# Nanobody design against a Bradyrhizobium HTH luxR-type domain-containing protein

The target is an HTH luxR-type domain-containing protein from Bradyrhizobium.

Target sequence: MSPREKRLLRRLAQGKTDRKIAAEIGGRQDQIALQRHRLIERLQIRSQEQLEALAEEFAGWPERTGDGKPESGRRQP

Starting nanobody, numbered sequentially along its chain: QVQLQESGGGLVQAGGSLRLSCAVSGIIFSILDMYWYRQAPGKQRELVAIIYNDGDINYADSAKGRFTISRDNTKNTVYLQMDNLKPEDTAVYYCNASRRVGLYWGQGTQVTVSS

All structures and binding outcomes described here are computed predictions, not measurements.

## CDR3 and the target's R36 and R46

The first round evaluates G102K in the binder's CDR3, and this variant is predicted to bind more strongly than the starting design. The start has no reliable placement on the target, whereas the variant settles with K102 just brushing target R46. So faint a contact between two positive residues hardly explains the gain, although replacing glycine may restrain the loop. The variant becomes the incumbent, the design against which new changes are compared.

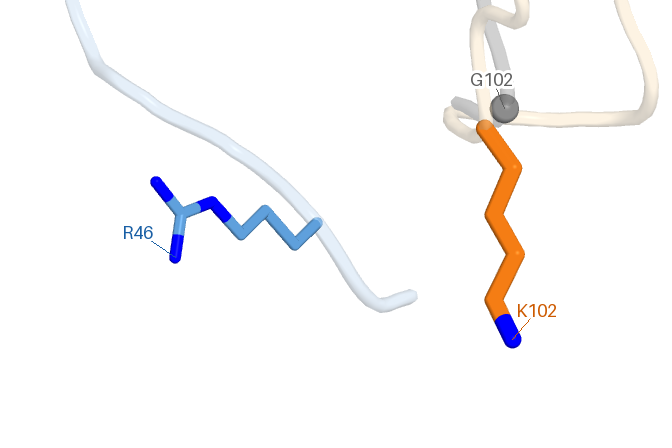
G102K beside target R46, with the old side chain in gray, the new one in orange and target residues in blue. Each close-up shows one of several predicted models, with close polar atoms joined by dashes; the text counts only contacts that most of the models share.

Predicted affinity is reduced after S98V, also in CDR3. The serine donates or accepts hydrogen bonds through its hydroxyl and here bonds to target R36. With valine, the complex no longer takes a dependable shape. Valine cannot make that bond, which suggests that the site needs a suitable polar partner. S98 stays.

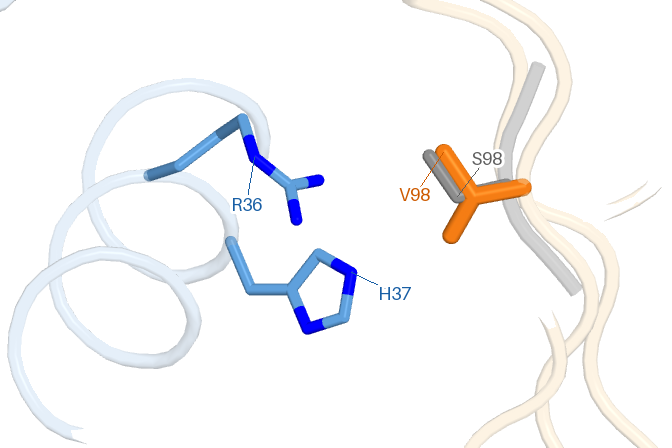
S98V, shown with target R36 and H37.

One would expect the K102L variant to bind more weakly than the incumbent. Leucine grazes target R46 just as lysine does, and the backbone of binder R100 even gains a hydrogen bond to target R36. These contacts do not account for the decline, and K102 is kept.

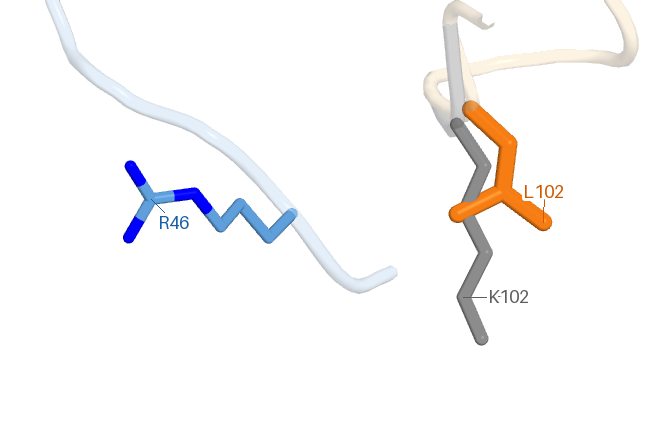
K102L, shown with target R46.

## CDR2 and the target's R19, Q29 and D30

The next round tests N58Y in CDR2 together with K102F, giving a binder predicted to hold the target more strongly than the incumbent. Where N58 only skims target Q29 and D30, the larger tyrosine rests against both and hydrogen bonds to D30. F102 makes only glancing contact with target R46 and S47.

The surrounding interface also shifts. Binder Y35 leaves target H37 to lie against A33 and bond to D18, and binder Y52 meets target T17. Binder R45 loses its salt bridge with target E41, and binder I50 its contact with target D30. The tyrosine at 58 offers the more visible explanation, but this round cannot separate the two changes. Both are carried forward.

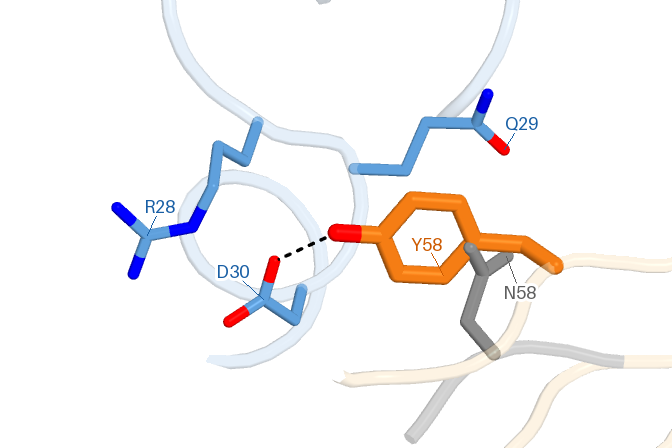
N58Y, shown with target R28, Q29 and D30.

After D56S, Y58N and S98P together, predicted affinity falls sharply, and the binder has no credible docked position. In the incumbent, binder D56 lies against target R19 and forms a salt bridge with it, Y58 covers target Q29 and D30, and S98 bonds to target R36. The changes remove the charge, the ring and the hydroxyl behind those interactions, and proline also constrains the CDR3 backbone. Any of these could contribute, and none is adopted.

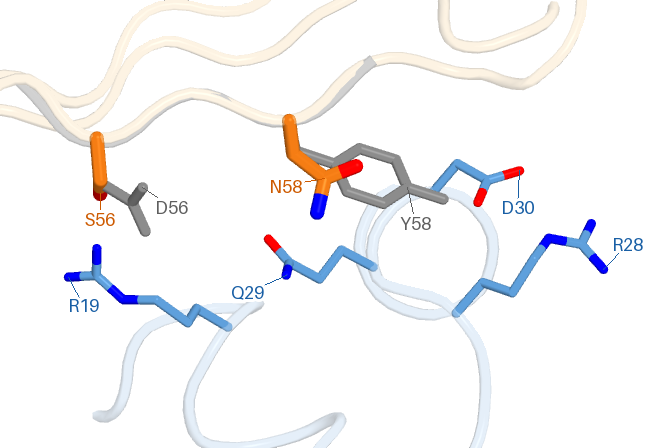
Y58N and D56S with target R19, R28, Q29 and D30, the variant laid onto the earlier design's pose.

With Y58N alone, one would expect far weaker binding than the incumbent's. The asparagine returns to a marginal contact with target Q29 and D30, without the hydrogen bond to D30. Binder Y52 also loses its hold on target T17 and R19. New hydrogen bonds from binder Y52 to target D18 and from binder W105 to target E41 do not compensate, nor does the return of binder Y35 to target H37. In this background the tyrosine appears to support the neighboring CDR2 contacts as well as its own, and it is retained.

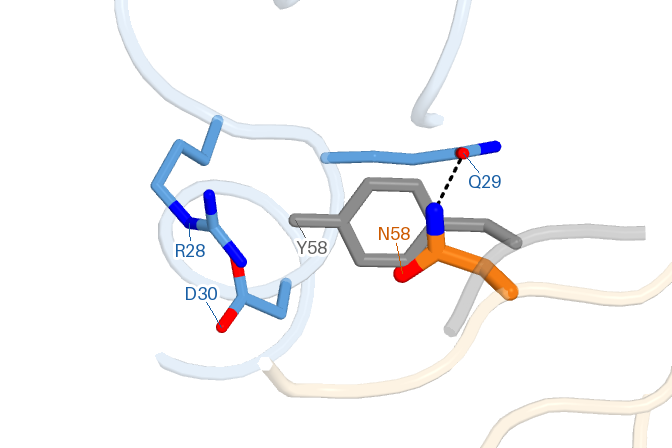
Y58N, shown with target R28, Q29 and D30.

A round combining I50V, D56N and S98N yields a binder predicted to be weaker than the incumbent. In CDR2, the shorter V50 loses a faint contact with target Q29, and the uncharged N56 no longer engages target R19. In CDR3, N98 keeps a hydrogen bond to target R36 and adds one to H37, while F102 settles against target R46. Binder Y35 lets go of target D18 and A33, and binder Y52 of target T17. The lost salt bridge at 56 plausibly outweighs the CDR3 gains, though no change is isolated. The incumbent stands.

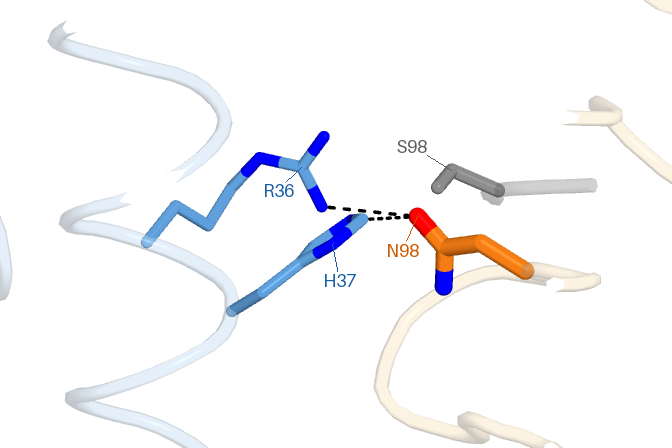
S98N, shown with target R36 and H37.

Predicted affinity is greatly reduced after D54A in CDR2 and R100K in CDR3. Binder D54, like D56, forms a salt bridge with target R19, and alanine makes no lasting contact in its place. Binder R100 lightly touches target A13, G15, R36, I40 and Q48, of which lysine reaches only the last three. Binder Y52 also comes away from target T17 and R19, while binder Y35 gains contact with target H37. A weakened grip on R19 is a reasonable inference, but the lysine may share responsibility. Both changes are dropped.

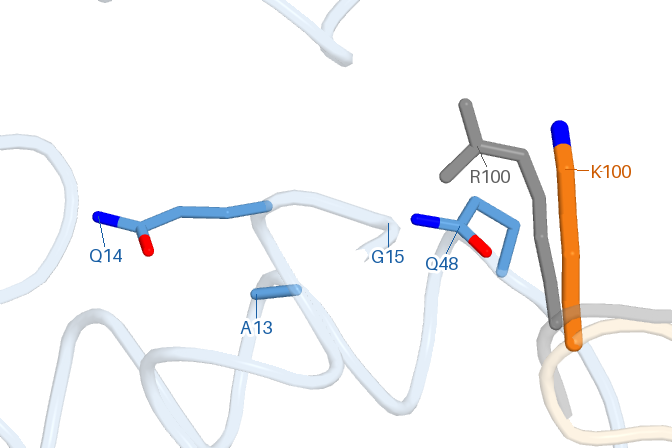
R100K, shown with target A13, Q14, G15 and Q48.

One would expect the variant carrying I50L and D56W to bind far more weakly than the incumbent, and its position on the target is left unresolved. Binder I50 has only a slight contact with target Q29 to lose, whereas D56 has its salt bridge with target R19. Tryptophan can stack against arginine, but it offers no countercharge and needs much more room. That makes D56W the likelier cause, without clearing I50L. Neither is kept.

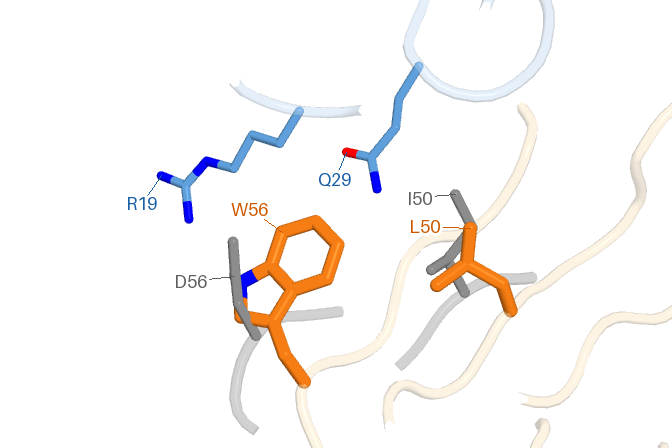
D56W and I50L, shown with target R19 and Q29.

The pairing of Y58D with S98Y is likewise predicted to bind far more weakly than the incumbent, with no well-defined complex. Aspartate at 58 removes the ring that lies over target Q29 and D30 and could bring like charge close to D30. Tyrosine at 98 retains a hydroxyl, but carries it on a long, rigid side chain that may not reproduce the serine's bond to target R36. The incumbent is unchanged.

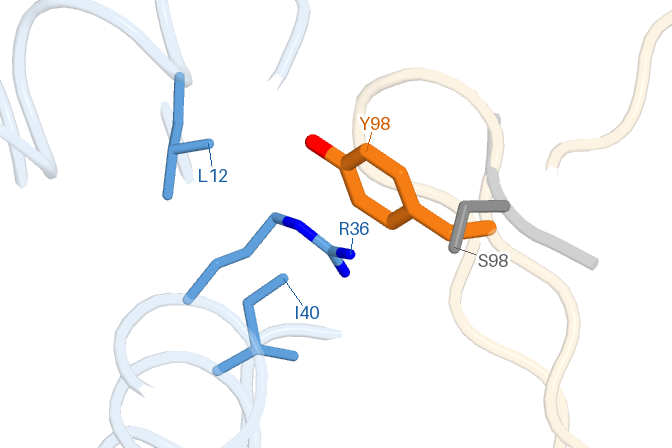
S98Y, shown with target L12, R36 and I40.

## CDR3 along the target's R36 to R46 segment

Predicted affinity improves after I31M, Y58N and S98E together. Position 31, in CDR1, makes no sustained target contact as either residue. N58 gives up the tyrosine's interactions with target D30 but lies against target Q29 and hydrogen bonds to it. E98 turns the serine's hydrogen bond with target R36 into a salt bridge, and it also rests against and bonds to target H37.

Elsewhere, binder Y35 moves from target D18 and A33 to H37, binder Y52 exchanges contact with target T17 for a bond to D18, and binder R45 regains its salt bridge with target E41. Because Y58N alone is strongly unfavorable, the other two changes must more than offset it or alter its setting. The contacts point to E98, whose charge and reach suit R36 and H37, although an indirect effect of M31 cannot be excluded. All three changes enter the incumbent.

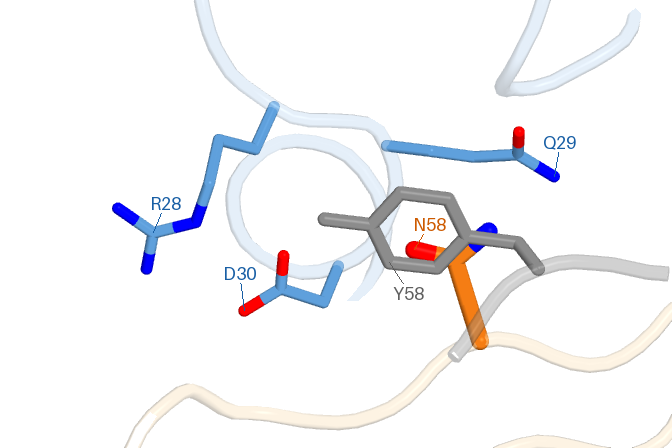
Y58N, shown with target R28, Q29 and D30.

One would expect the F102L variant to bind more tightly than this new incumbent. Both side chains lie against target R46, so the contacts do not explain the preference. Leucine here makes a fuller contact than it did as K102L, when it was predicted to lose to lysine. Both the background and the residue being replaced now differ, so the two results give no general ranking for this position. L102 is carried forward.

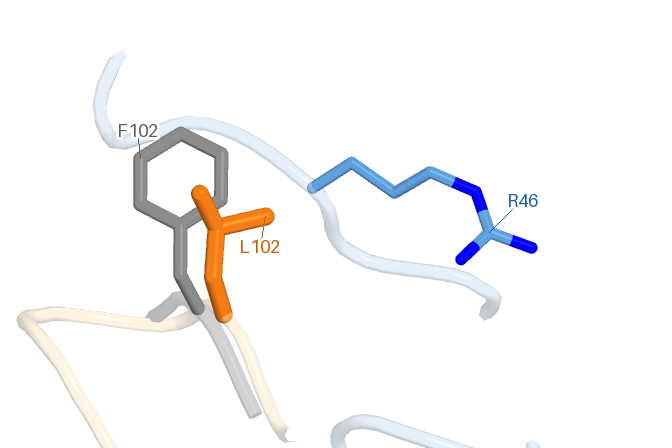
F102L, shown with target R46.

The following round evaluates Y59D in CDR2 with L103N in CDR3. This binder is predicted to bind far more weakly than the incumbent and finds no stable placement. Binder L103 nestles against target H37, I40 and E41, a surface where a polar asparagine probably replaces leucine poorly. Binder Y59 only brushes target D30, but an aspartate there could repel it or disturb the nanobody's own packing. Both changes are discarded.

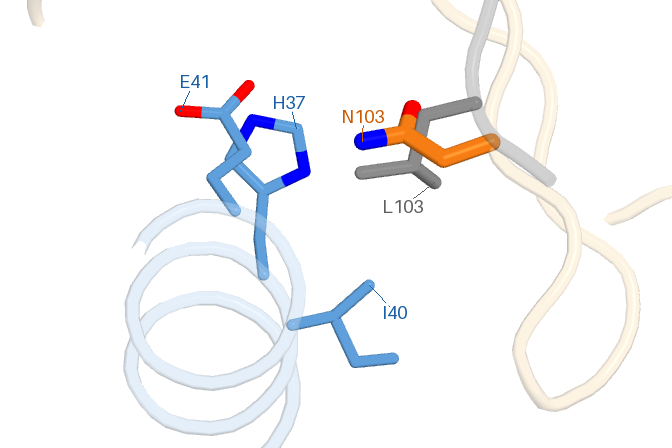
L103N, shown with target H37, I40 and E41.

After Y59R and E98Y, predicted affinity is much reduced, and the binding arrangement again becomes uncertain. Tyrosine at 98 cannot form the glutamate's salt bridge with target R36 and may also disrupt the bond to H37. Arginine at 59 could in principle complement target D30, which Y59 scarcely reaches, but it does not rescue this variant. Its separate effect is unknown, and the incumbent remains.

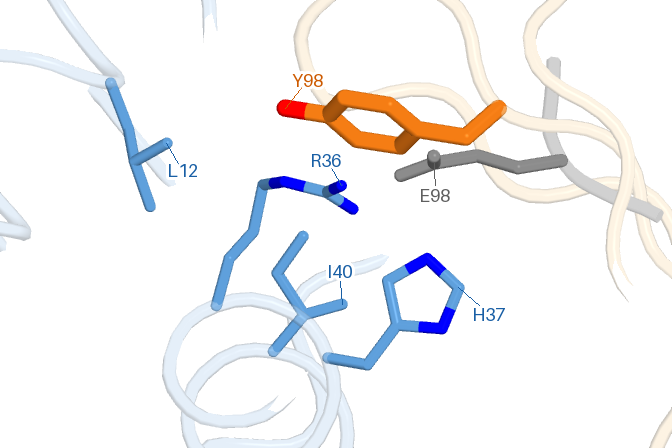
E98Y, shown with target L12, R36, H37 and I40.

## The binder's side chains facing target D18, Q29 and H37

With Y52H in CDR2, one would expect weaker binding than the incumbent's. Y52 lies against target D18 and hydrogen bonds to both D18 and Q29, whereas histidine keeps no persistent contact. Binder L47 also loses its contact with target L34, and binder N58 its bond to the backbone of target D30. As this is a single change, it suggests that the tyrosine's particular reach and hydroxyl help seat this side of the nanobody. Y52 is kept.

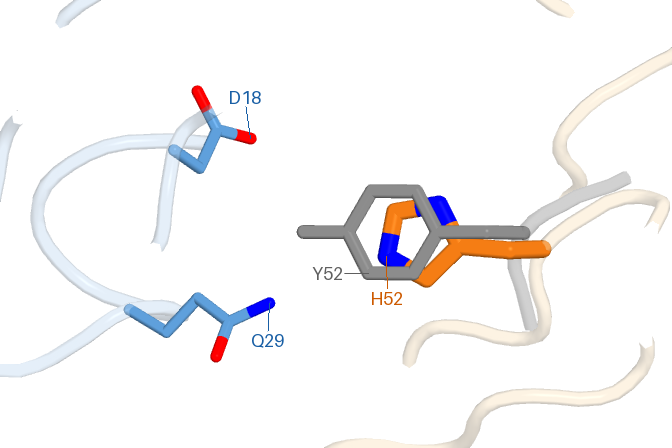
Y52H, shown with target D18 and Q29.

A round joining L102N and L103V gives a binder predicted to be far weaker than the incumbent, with no trustworthy pose. Asparagine replaces the leucine resting on target R46, and valine shortens the leucine that spans target H37, I40 and E41. Valine is still hydrophobic, so length and shape may matter at 103, but the change at 102 could equally be responsible. Both leucines stay.

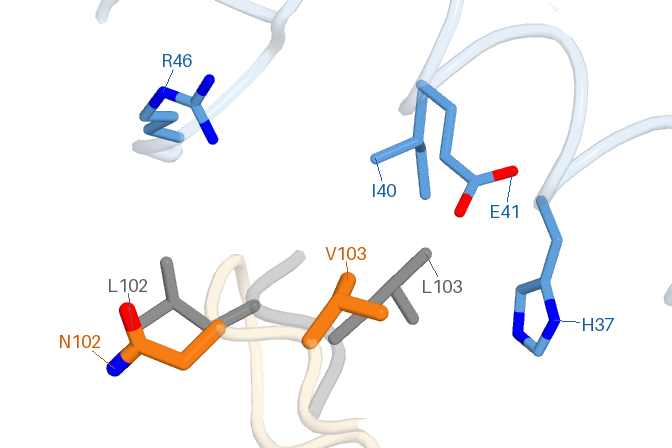
L103V and L102N with target H37, I40, E41 and R46, the variant laid onto the earlier design's pose.

Predicted affinity drops steeply after D56Q, E98L and L103T, and no convincing complex forms. The first two changes remove the negative charges paired with target R19 and R36, and leucine at 98 cannot hydrogen bond to target H37. Threonine at 103 offers less nonpolar surface to target H37, I40 and E41. With all these sites disturbed at once, the loss cannot be apportioned, and none of the changes is retained.

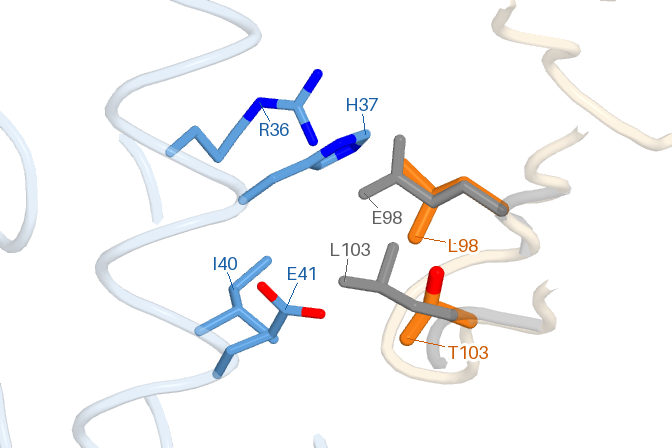
L103T and E98L with target R36, H37, I40 and E41, the variant laid onto the earlier design's pose.

One would expect the variant with Y35S, Y59H and E98W to bind far more weakly than the incumbent. In CDR1, Y35 bonds to target R36 and lies against H37, while serine only grazes H37. H59 loses the faint contact with target D30. W98 rests against target R36 but lacks the salt bridge and the bond to H37.

Binder Y37 gains contact with target H37, and binder V101 with target L51, but binder L47 leaves target L34 and binder N58 releases target Q29 and D30. The result suggests that added nonpolar contact does not replace the polar network around R36 and H37. The incumbent is kept.

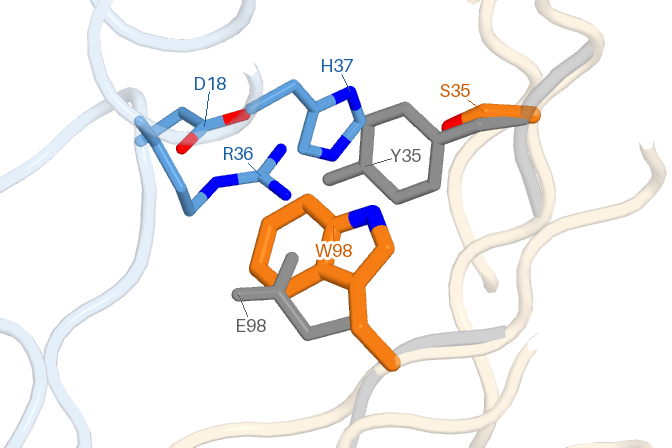
E98W and Y35S with target D18, R36 and H37, the old binder laid onto the new pose.

Evaluated together, Y35R, Y52W and D56S are predicted to weaken binding greatly relative to the incumbent, leaving the binder without a reliable position. Arginine at 35 would bring positive charge toward target R36, where tyrosine makes a hydrogen bond. Tryptophan at 52 is bulkier than tyrosine and lacks its hydroxyl for bonding to target D18 and Q29. Serine at 56 cannot form the salt bridge with target R19. Each is a plausible liability, and none is carried forward.

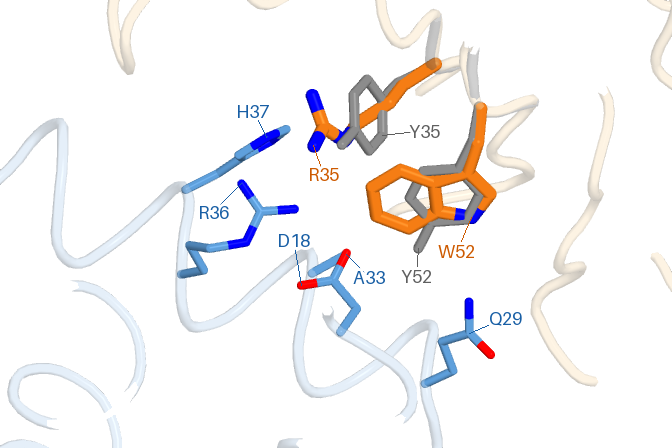
Y52W and Y35R with target D18, Q29, A33, R36 and H37, the variant laid onto the earlier design's pose.

## The resulting interface

The best design is the incumbent established by F102L. It differs from the start by I31M, S98E and G102L, with position 58 back at its original asparagine. It is predicted to bind far more strongly than the start, through a confidently modelled interface.

Final sequence: QVQLQESGGGLVQAGGSLRLSCAVSGIIFSMLDMYWYRQAPGKQRELVAIIYNDGDINYADSAKGRFTISRDNTKNTVYLQMDNLKPEDTAVYYCNAERRVLLYWGQGTQVTVSS

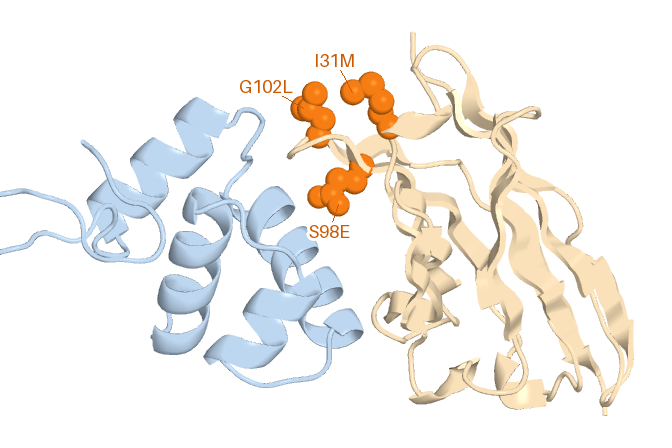
The whole final complex, with the target in pale blue, the binder in pale orange and the side chains that differ from the start as orange spheres.

The predictions favor a binder that meets the target's arginines with acidic side chains. Binder E98 pairs with target R36 and bonds to H37, binder D56 pairs with target R19, and framework D61 pairs with target R28. Binder D54, which bridges to R19 in an earlier incumbent, is also worth preserving. Conversely, target E41 takes a salt bridge from binder R45 and a hydrogen bond from binder W105.

Tyrosines suit the places that call for both surface contact and hydrogen bonding: binder Y35 at target R36 and H37, Y37 at target L34 and H37, and Y52 at target D18 and Q29. Nonpolar side chains complete the interface, with binder L47 and I50 around target D30 and L34, L103 against target H37, I40 and E41, and V101 and L102 at the target loop around R46. Preferences at binder positions 58 and 102 appear to depend on their surroundings. Tyrosine is favored at 58 alongside I31 and S98, while asparagine serves alongside M31 and E98.

The predictions argue against neutralizing binder position 56, putting nonpolar or aromatic residues at 98, replacing the tyrosines at 35, 52 and 59, or making 103 shorter or more polar. Of these cautions, only valine at 98 and histidine at 52 rest on single changes. The rest are inferred from variants in which several changes act together.